Side-chain swaps in an antibody Fv against a rosid pentatricopeptide repeat protein

The target was a pentatricopeptide repeat-containing protein from rosids: MKESGSKPSTSTLNILINEYAKVDGAIESTKLLELMSQEENIQPNDRTYNHLVKAWCNRKNIKEARNVVYKMLASSGIYPNVVMYNTIARAYAEVAKTYKAEQMIFEMQTNKVAPNECACGIIVSGYSKEGNTTDALRFVYRMKELGL

The starting Fv, numbered sequentially along each chain, was: VH: QVQLVQSGAEVKKPGASVKVSCKASGYTFKKYYISWVRQAPGQGIEWMGWIRPKNDVTNYAQKVQGRVTMTTDRSTSTAYMDLRSLRSDDTAVYYCARLNLYSTDGSFYFTGMDVWGQGTTVTVSS VL: DVVMTQSPLSLPVTLGQPASISCRSSQSFEDSDVPTMLNWFQQRPGQSPRRLIYKISNRDSGVPDRFSGSGSGTDFTLKISRVEAEDVGFYYCMQETVLSPTFGGGTKVEIK

Structure prediction before any mutation:
Amino acid sequence: MKESGSKPSTSTLNILINEYAKVDGAIESTKLLELMSQEENIQPNDRTYNHLVKAWCNRKNIKEARNVVYKMLASSGIYPNVVMYNTIARAYAEVAKTYKAEQMIFEMQTNKVAPNECACGIIVSGYSKEGNTTDALRFVYRMKELGL
Amino acid sequence: QVQLVQSGAEVKKPGASVKVSCKASGYTFKKYYISWVRQAPGQGIEWMGWIRPKNDVTNYAQKVQGRVTMTTDRSTSTAYMDLRSLRSDDTAVYYCARLNLYSTDGSFYFTGMDVWGQGTTVTVSS
Amino acid sequence: DVVMTQSPLSLPVTLGQPASISCRSSQSFEDSDVPTMLNWFQQRPGQSPRRLIYKISNRDSGVPDRFSGSGSGTDFTLKISRVEAEDVGFYYCMQETVLSPTFGGGTKVEIK
Repeated sequence: MKESGSKPSTSTLNILINEYAKVDGAIESTKLLELMSQEENIQPNDRTYNHLVKAWCNRKNIKEARNVVYKMLASSGIYPNVVMYNTIARAYAEVAKTYKAEQMIFEMQTNKVAPNECACGIIVSGYSKEGNTTDALRFVYRMKELGL
Repeated sequence: QVQLVQSGAEVKKPGASVKVSCKASGYTFKKYYISWVRQAPGQGIEWMGWIRPKNDVTNYAQKVQGRVTMTTDRSTSTAYMDLRSLRSDDTAVYYCARLNLYSTDGSFYFTGMDVWGQGTTVTVSS
Repeated sequence: DVVMTQSPLSLPVTLGQPASISCRSSQSFEDSDVPTMLNWFQQRPGQSPRRLIYKISNRDSGVPDRFSGSGSGTDFTLKISRVEAEDVGFYYCMQETVLSPTFGGGTKVEIK
């Protein structure tokens, strides 16, 4: 009944969102997510949001990826995990904005998500590629103080 | 007229629980979030958490995590804050406030508490 | 958590004179892809808080134009160009740029 042409199910919408996100369809996936938020109790899951964040990061539109994280928490009550924060941090580092990637580590801690070694590696590698040894060293000492 | 009306003052003993109500009127209850804050005597304002009435999504401050439960009754446009295992330093005036999620093309963000309830005094004493 | 520090804690002021309240955050909001959501609230004696300023410098409806907000990074300021008797009370900054809002400790404005 919910799979009819008049009202797609949560399962159907999630599949479409995931398939669009895989083929660089971040805009299409975002429109489907908006449809889910307007209809019945159709609920995106953490995989839905992970794919959407990754799709926007692949397009180098990190602002839209950040908007997805805010929607994830504020609208769906799904807390970001370390994987999602690392995805955004990597996107910042890839565009030579490792300072902003480091801000994601702060946000991660503020939201009680422990940074992992992958997160730290993203920041150190990013600063190193930018030729910024001063900030790379500062970050390593900051992480050592946090027990990483 | 947009209004938030809270339940009356409470006197409790340590270890008890308190449930404060916040009845909304003059706007579409499901469209906005409800934030809860408290203010101890002679002290500043401390945020406790927010709840989304549309689907009961919550975000709690760490200091009260595990002791607080926020709920809504959409049929009466009422939000509730239940604080358990009360201690003397929970003595405060508790406020509910309306929290708006602003969205435009390219940004989602909260805009701070534009309408406030009158406050509910909770006194925790032996 | 982001700590918001206000100064001064007490601000005696002469009627008709300007007043300035400072709010400093423990971490910078500069270079965020999210707007800096720094707000100011007024709490008159015996009343609930009232929002004056949102998003650094935007006055709420019905707030007199003698109130203005400014700042960036870690440093934010609320100014009252000409203090009036009705301006007595407590003033609080609040950030909500991150998911867990935090308030400053407050500033008491009083007529000397």

All structures and binding outcomes here came from computed models of the complex, not from measurements.

The first mutant combined heavy R52I and light L99N, and I'd call it a predicted loser for binding. Heavy R52, in CDR-H2, had rested against target S75 and hydrogen-bonded to its backbone, while light L99, in CDR-L3, had packed against target Y70 and L73. The mutant could not be placed reliably on the target. Isoleucine cannot donate that hydrogen bond and asparagine is a poor substitute for a greasy side chain, so either swap could have been responsible. The starting design remained the reference, meaning the best so far and the base for the next mutant.

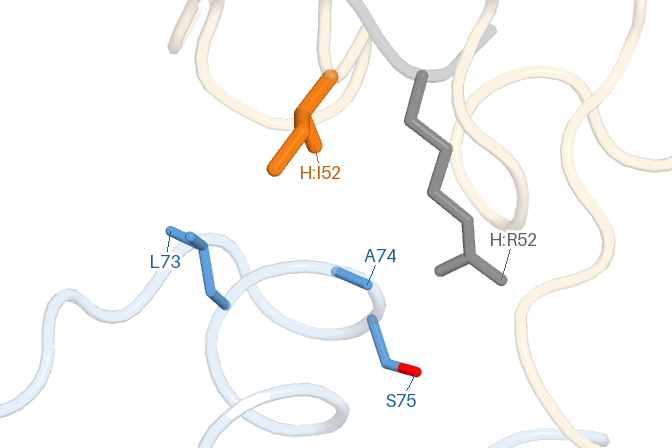
Heavy R52I, with the old side chain in gray, the new one in orange and target L73, A74 and S75 in blue. Here and below, any dashes link polar atoms that lie close in one sampled model; only those that persist from model to model count as bonds in the text.

With heavy D105P on board, the binder's affinity was predicted to rise. Neither aspartate nor proline made a lasting target contact at this CDR-H3 position. Nearby, though, heavy F108 picked up packing against target Y70 and A74, while light D33 lost its packing against target K63. Proline restricts the backbone, so it may have held the loop in a shape that presented heavy F108 better. This became the reference.

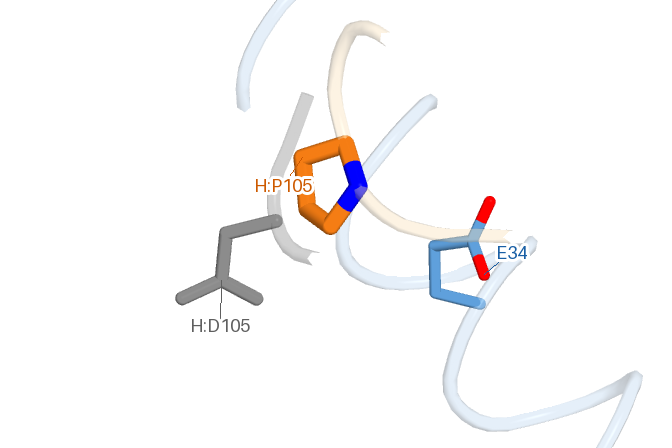
Heavy D105P near target E34, with the old binder laid onto the new pose.

Heavy N55I with heavy P105E left the modelled hold on the target far looser than the reference's. Heavy N55, in CDR-H2, had hydrogen-bonded to the backbone of target S75, and heavy P105 had no stable contact. No trustworthy pose emerged afterward. The pair removed both a polar contact and the proline that had just helped, so I couldn't divide the blame. Neither swap was kept.

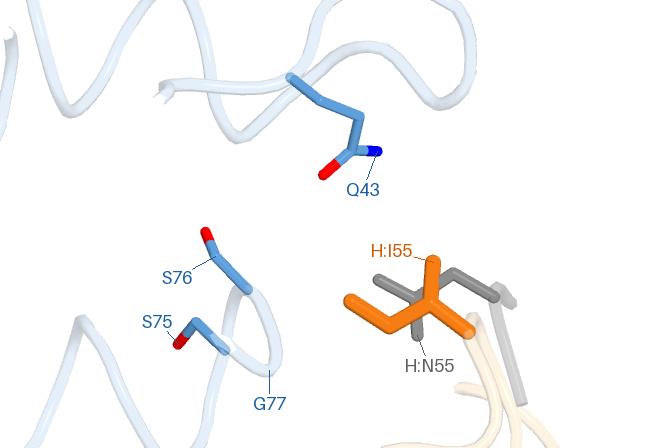
Heavy N55I with target Q43, S75, S76 and G77.

A note on heavy K30T: predicted binding stayed about where it was. The lysine, in CDR-H1, had formed a salt bridge with target E40, and threonine made no persistent contact in its place. Salt bridges open to water often contribute little, which may have been the case here. The reference kept its lysine.

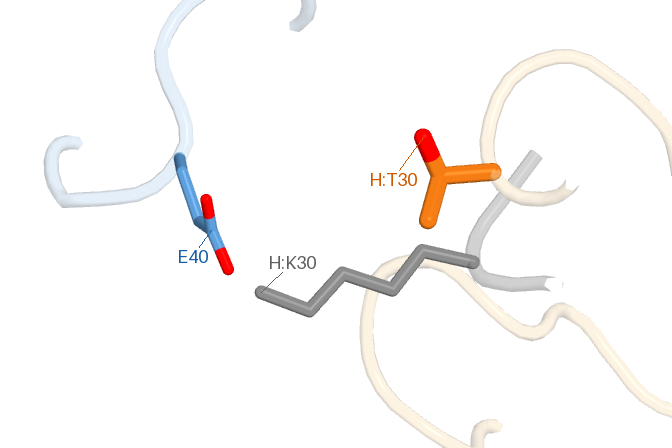
Heavy K30T with target E40.

Looking at heavy V57R, the computed verdict was strongly unfavorable. The valine, in CDR-H2, had nestled against target S76 and G77, where a helix gives way to a loop. With arginine there was no dependable bound arrangement to inspect. My inference was that a long, charged side chain did not fit where a compact, nonpolar one had lain close to the target. Valine stayed.

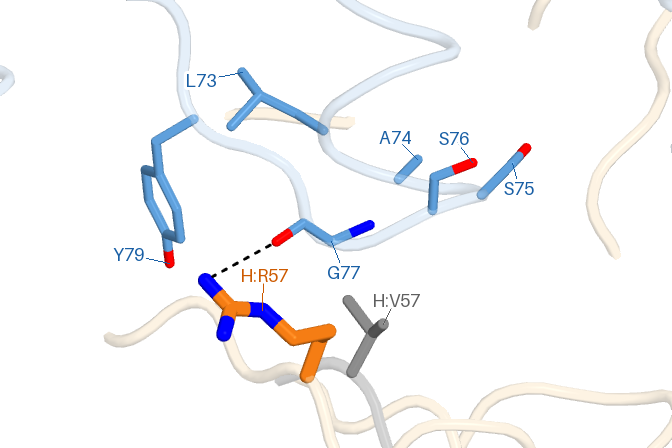
Heavy V57R with target L73 through G77 and Y79.

I'd call light D33N plus light V98Y a loser for predicted binding. Light D33, in CDR-L1, had packed against target R66 and Y92, hydrogen-bonded to that tyrosine and formed a salt bridge with target K100. Asparagine instead lay against target K63 and R66 and hydrogen-bonded to the backbone of the former. In CDR-L3, light V98 had packed against target Y70, which the larger tyrosine only grazed. Light V34 also lost target Y70, although light L99 gained target A74. The missing negative charge and the poorer packing were both plausible causes, and both swaps were dropped.

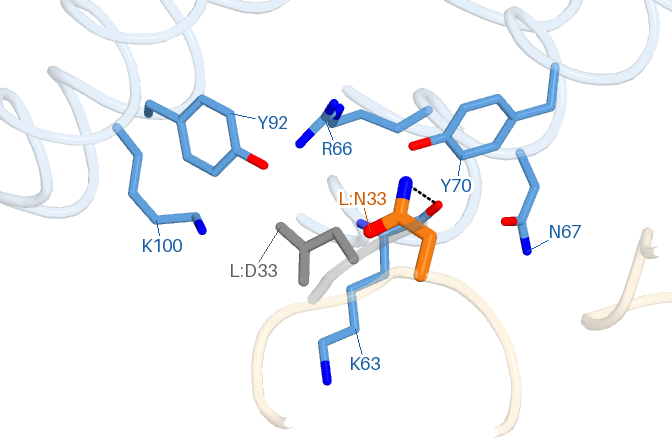
Light D33N with target K63, R66, N67, Y70, Y92 and K100.

When the binder carried light E96Q, its expected affinity rose. The glutamate, in CDR-L3, had no consistent target contact, and glutamine merely brushed target Y70. Elsewhere, heavy F110 gained packing against target A74. Removing a charge might have helped the neighboring loops settle, but the direct contacts explained little. This mutant became the reference.

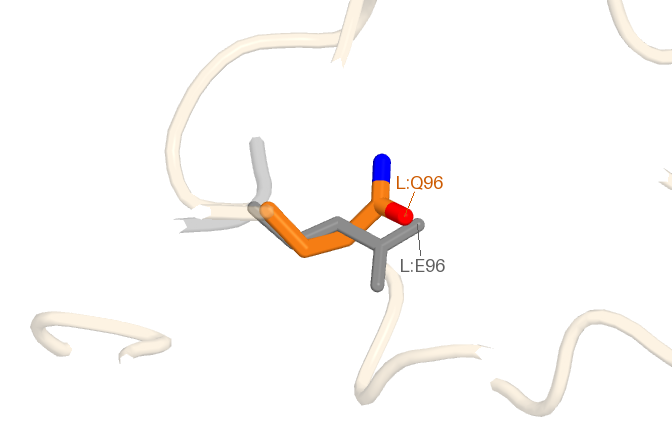
Light E96Q, with no target residue close enough to be drawn.

Heavy F110Y left the predicted grip much looser than the reference's. The phenylalanine, in CDR-H3, had packed against target A74 and used its own backbone to hydrogen-bond to target Y70. Tyrosine sustained neither contact, and new packing of heavy F108 against target N67 and light D33 against target Y92 did not compensate. Since the swap added only a hydroxyl, the site probably lacked the room or a polar partner for it. Phenylalanine was retained.

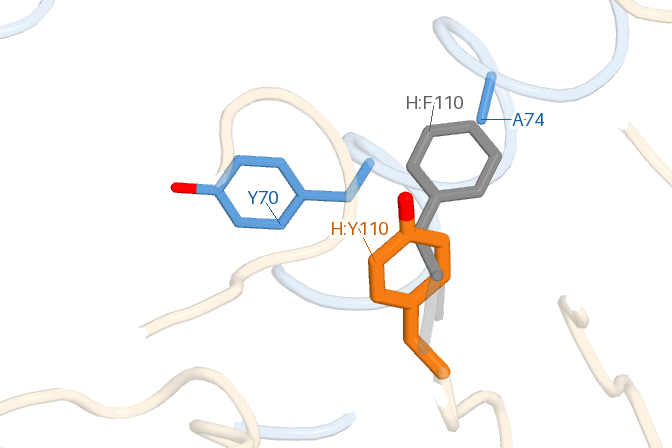
Heavy F110Y with target Y70 and A74.

As for heavy F110L with light D31K, computed binding went down. Leucine also lost the contacts with target Y70 and A74. At light position 31, in CDR-L1, both aspartate and lysine only skimmed target K100, and elsewhere heavy S103 gained a hydrogen bond to target E34. Alongside the tyrosine result, this suggested that heavy position 110 needed phenylalanine's shape as well as its nonpolar character. However, putting a positive charge near a target lysine could also have hurt. The reference was unchanged.

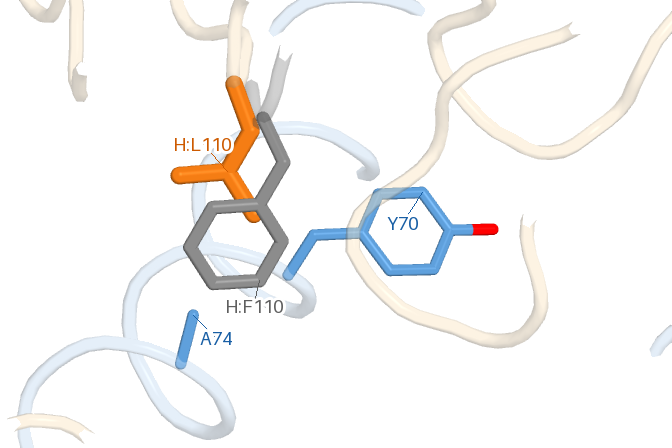
Heavy F110L with target Y70 and A74.

For heavy G106F together with light S32E, the predicted verdict was favorable. The glycine, in CDR-H3, had made only glancing contact with target E64 and N67, whereas phenylalanine reached a new patch formed by target I27, T30 and W56. In CDR-L1, the serine had just brushed target K63, and glutamate formed a salt bridge with target K97. Heavy F110 also gained packing against target Y70 as light V34 lost it, and light D31 gained a salt bridge with target R66. A ring on a largely nonpolar patch and an acid among basic residues both made chemical sense, though neither was tested alone. Both went into the reference.

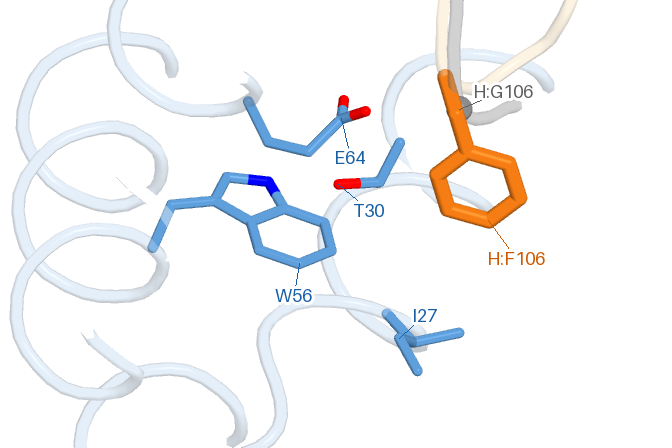
Heavy G106F with target I27, T30, W56 and E64.

I'd call heavy F106Y about neutral for modelled binding. Tyrosine kept the packing against target T30 and W56 but not target I27. Unlike heavy position 110, this site tolerated a hydroxyl, perhaps because it could face water while the ring stayed on the patch. The reference kept phenylalanine.

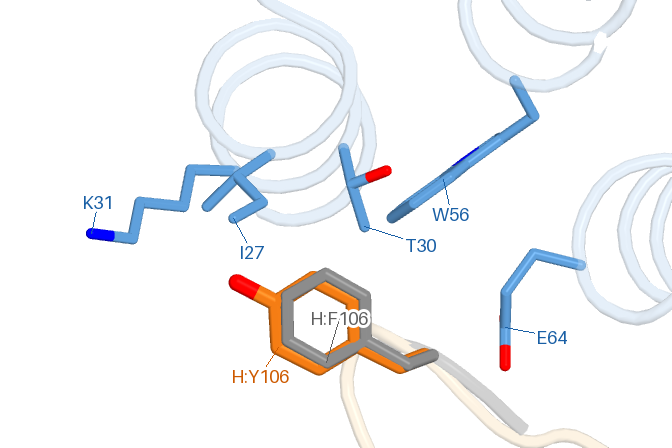
Heavy F106Y with target I27, T30, K31, W56 and E64.

Once the binder carried heavy F108N and heavy Y109S, its predicted affinity fell sharply. Heavy F108 had lain across target Y70, K71, A74 and S75, with its backbone hydrogen-bonded to target N67, and heavy Y109 had leaned on target Y70. Neither small polar replacement held a contact. The losses spread through CDR-H3: heavy F106 let go of target T30, and heavy F110 lost its hydrogen bond to target Y70 and its packing against target A74. One or both rings probably braced the loop as well as covering the helix. Both swaps were discarded.

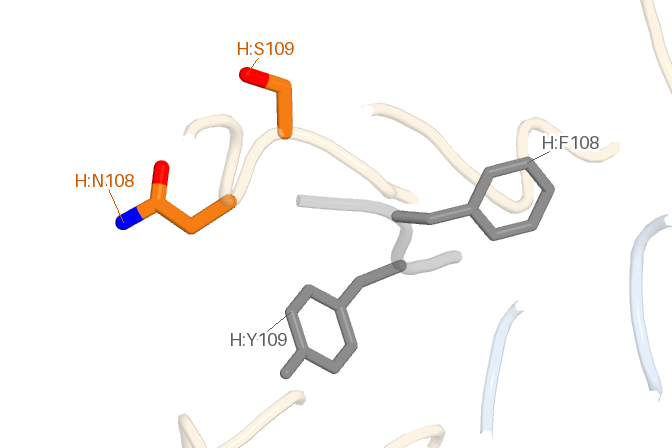
Heavy F108N and Y109S, with the old binder laid onto the new pose and no target residue near enough to be drawn.

Heavy K54L left the computed hold much as it was. The lysine, in CDR-H2, had hydrogen-bonded to the backbone of target S37, while leucine rested against target Q38 and E40. Heavy R52 took over that backbone bond, heavy R74 replaced heavy K30 as the salt-bridge partner of target E40, and heavy N59 gained a hydrogen bond to target Y79. Against that, heavy F108 lost its bond to target N67 and heavy Y109 its packing against target Y70. Gains and losses seemingly cancelled, and the swap was not carried forward.

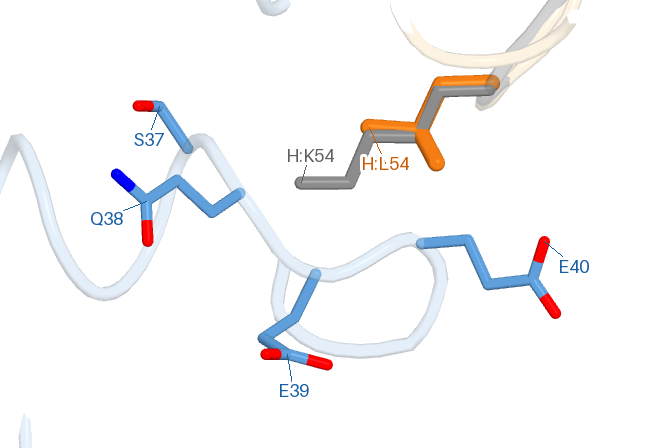
Heavy K54L with target S37, Q38, E39 and E40.

A note on heavy N100D with heavy S107E: predicted binding went up. Both sat in CDR-H3. Heavy position 100 had no lasting target contact before or after. Heavy S107 had grazed target N67, and glutamate grazed target K63 as well, while heavy F110 lost its packing against target Y70. Extra negative charge may have suited the nearby basic surface, but the contacts did not really account for the gain or single out either swap. Both joined the reference.

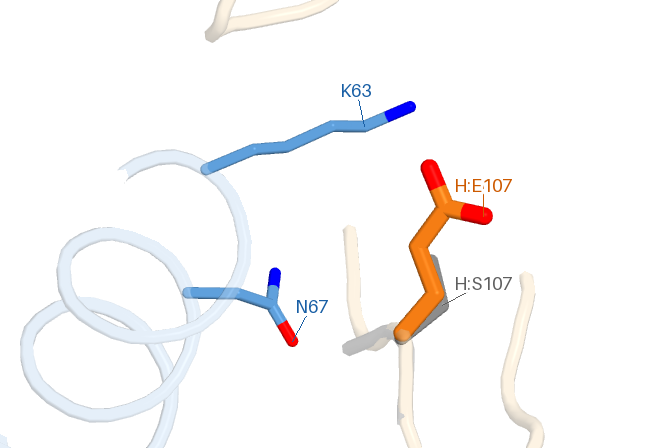
Heavy S107E with target K63 and N67.

That mutant was the best overall, carrying heavy N100D, D105P, G106F and S107E with light S32E and E96Q. It was predicted to bind far better than the start, and its interface was modelled with confidence.

Its sequence was: VH: QVQLVQSGAEVKKPGASVKVSCKASGYTFKKYYISWVRQAPGQGIEWMGWIRPKNDVTNYAQKVQGRVTMTTDRSTSTAYMDLRSLRSDDTAVYYCARLDLYSTPFEFYFTGMDVWGQGTTVTVSS VL: DVVMTQSPLSLPVTLGQPASISCRSSQSFEDEDVPTMLNWFQQRPGQSPRRLIYKISNRDSGVPDRFSGSGSGTDFTLKISRVEAEDVGFYYCMQQTVLSPTFGGGTKVEIK

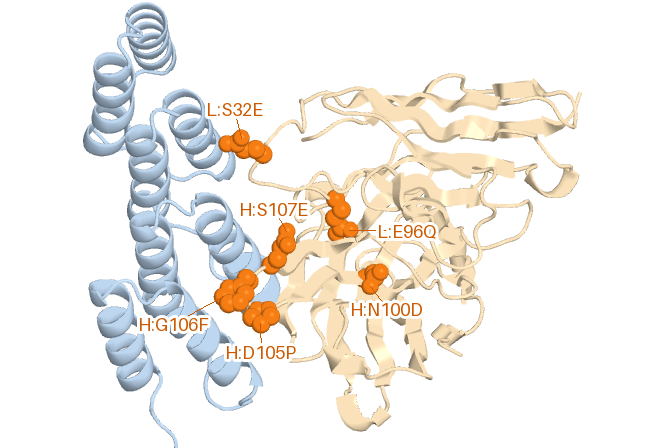
The whole final complex, with the target in pale blue, the binder in pale orange and the side chains that differ from the start as orange spheres.

For this target, the predictions favored an aromatic CDR-H3 along the helix from target N67 to S75: heavy F108 and Y109, tested only as a pair, and phenylalanine at heavy 110. Either phenylalanine or tyrosine at heavy 106 served to cover the patch around target W56. They also favored compact nonpolar packing from heavy V57, plus proline at heavy 105 and glutamine at light 96, which both seemed to act indirectly. On the less direct evidence of paired swaps, they favored hydrogen-bond donors at heavy 52 and 55 facing the backbone of target S75, leucine at light 99, acids at heavy 100 and 107, and acids at light 31 to 33 facing target R66, K97 and K100. Heavy 30 and 54 tolerated the swaps tried. The changes to avoid, by these predictions, were arginine at heavy 57, tyrosine at heavy 110, small polar residues replacing both heavy 108 and 109, and probably any loss of negative charge from light 31 or 33.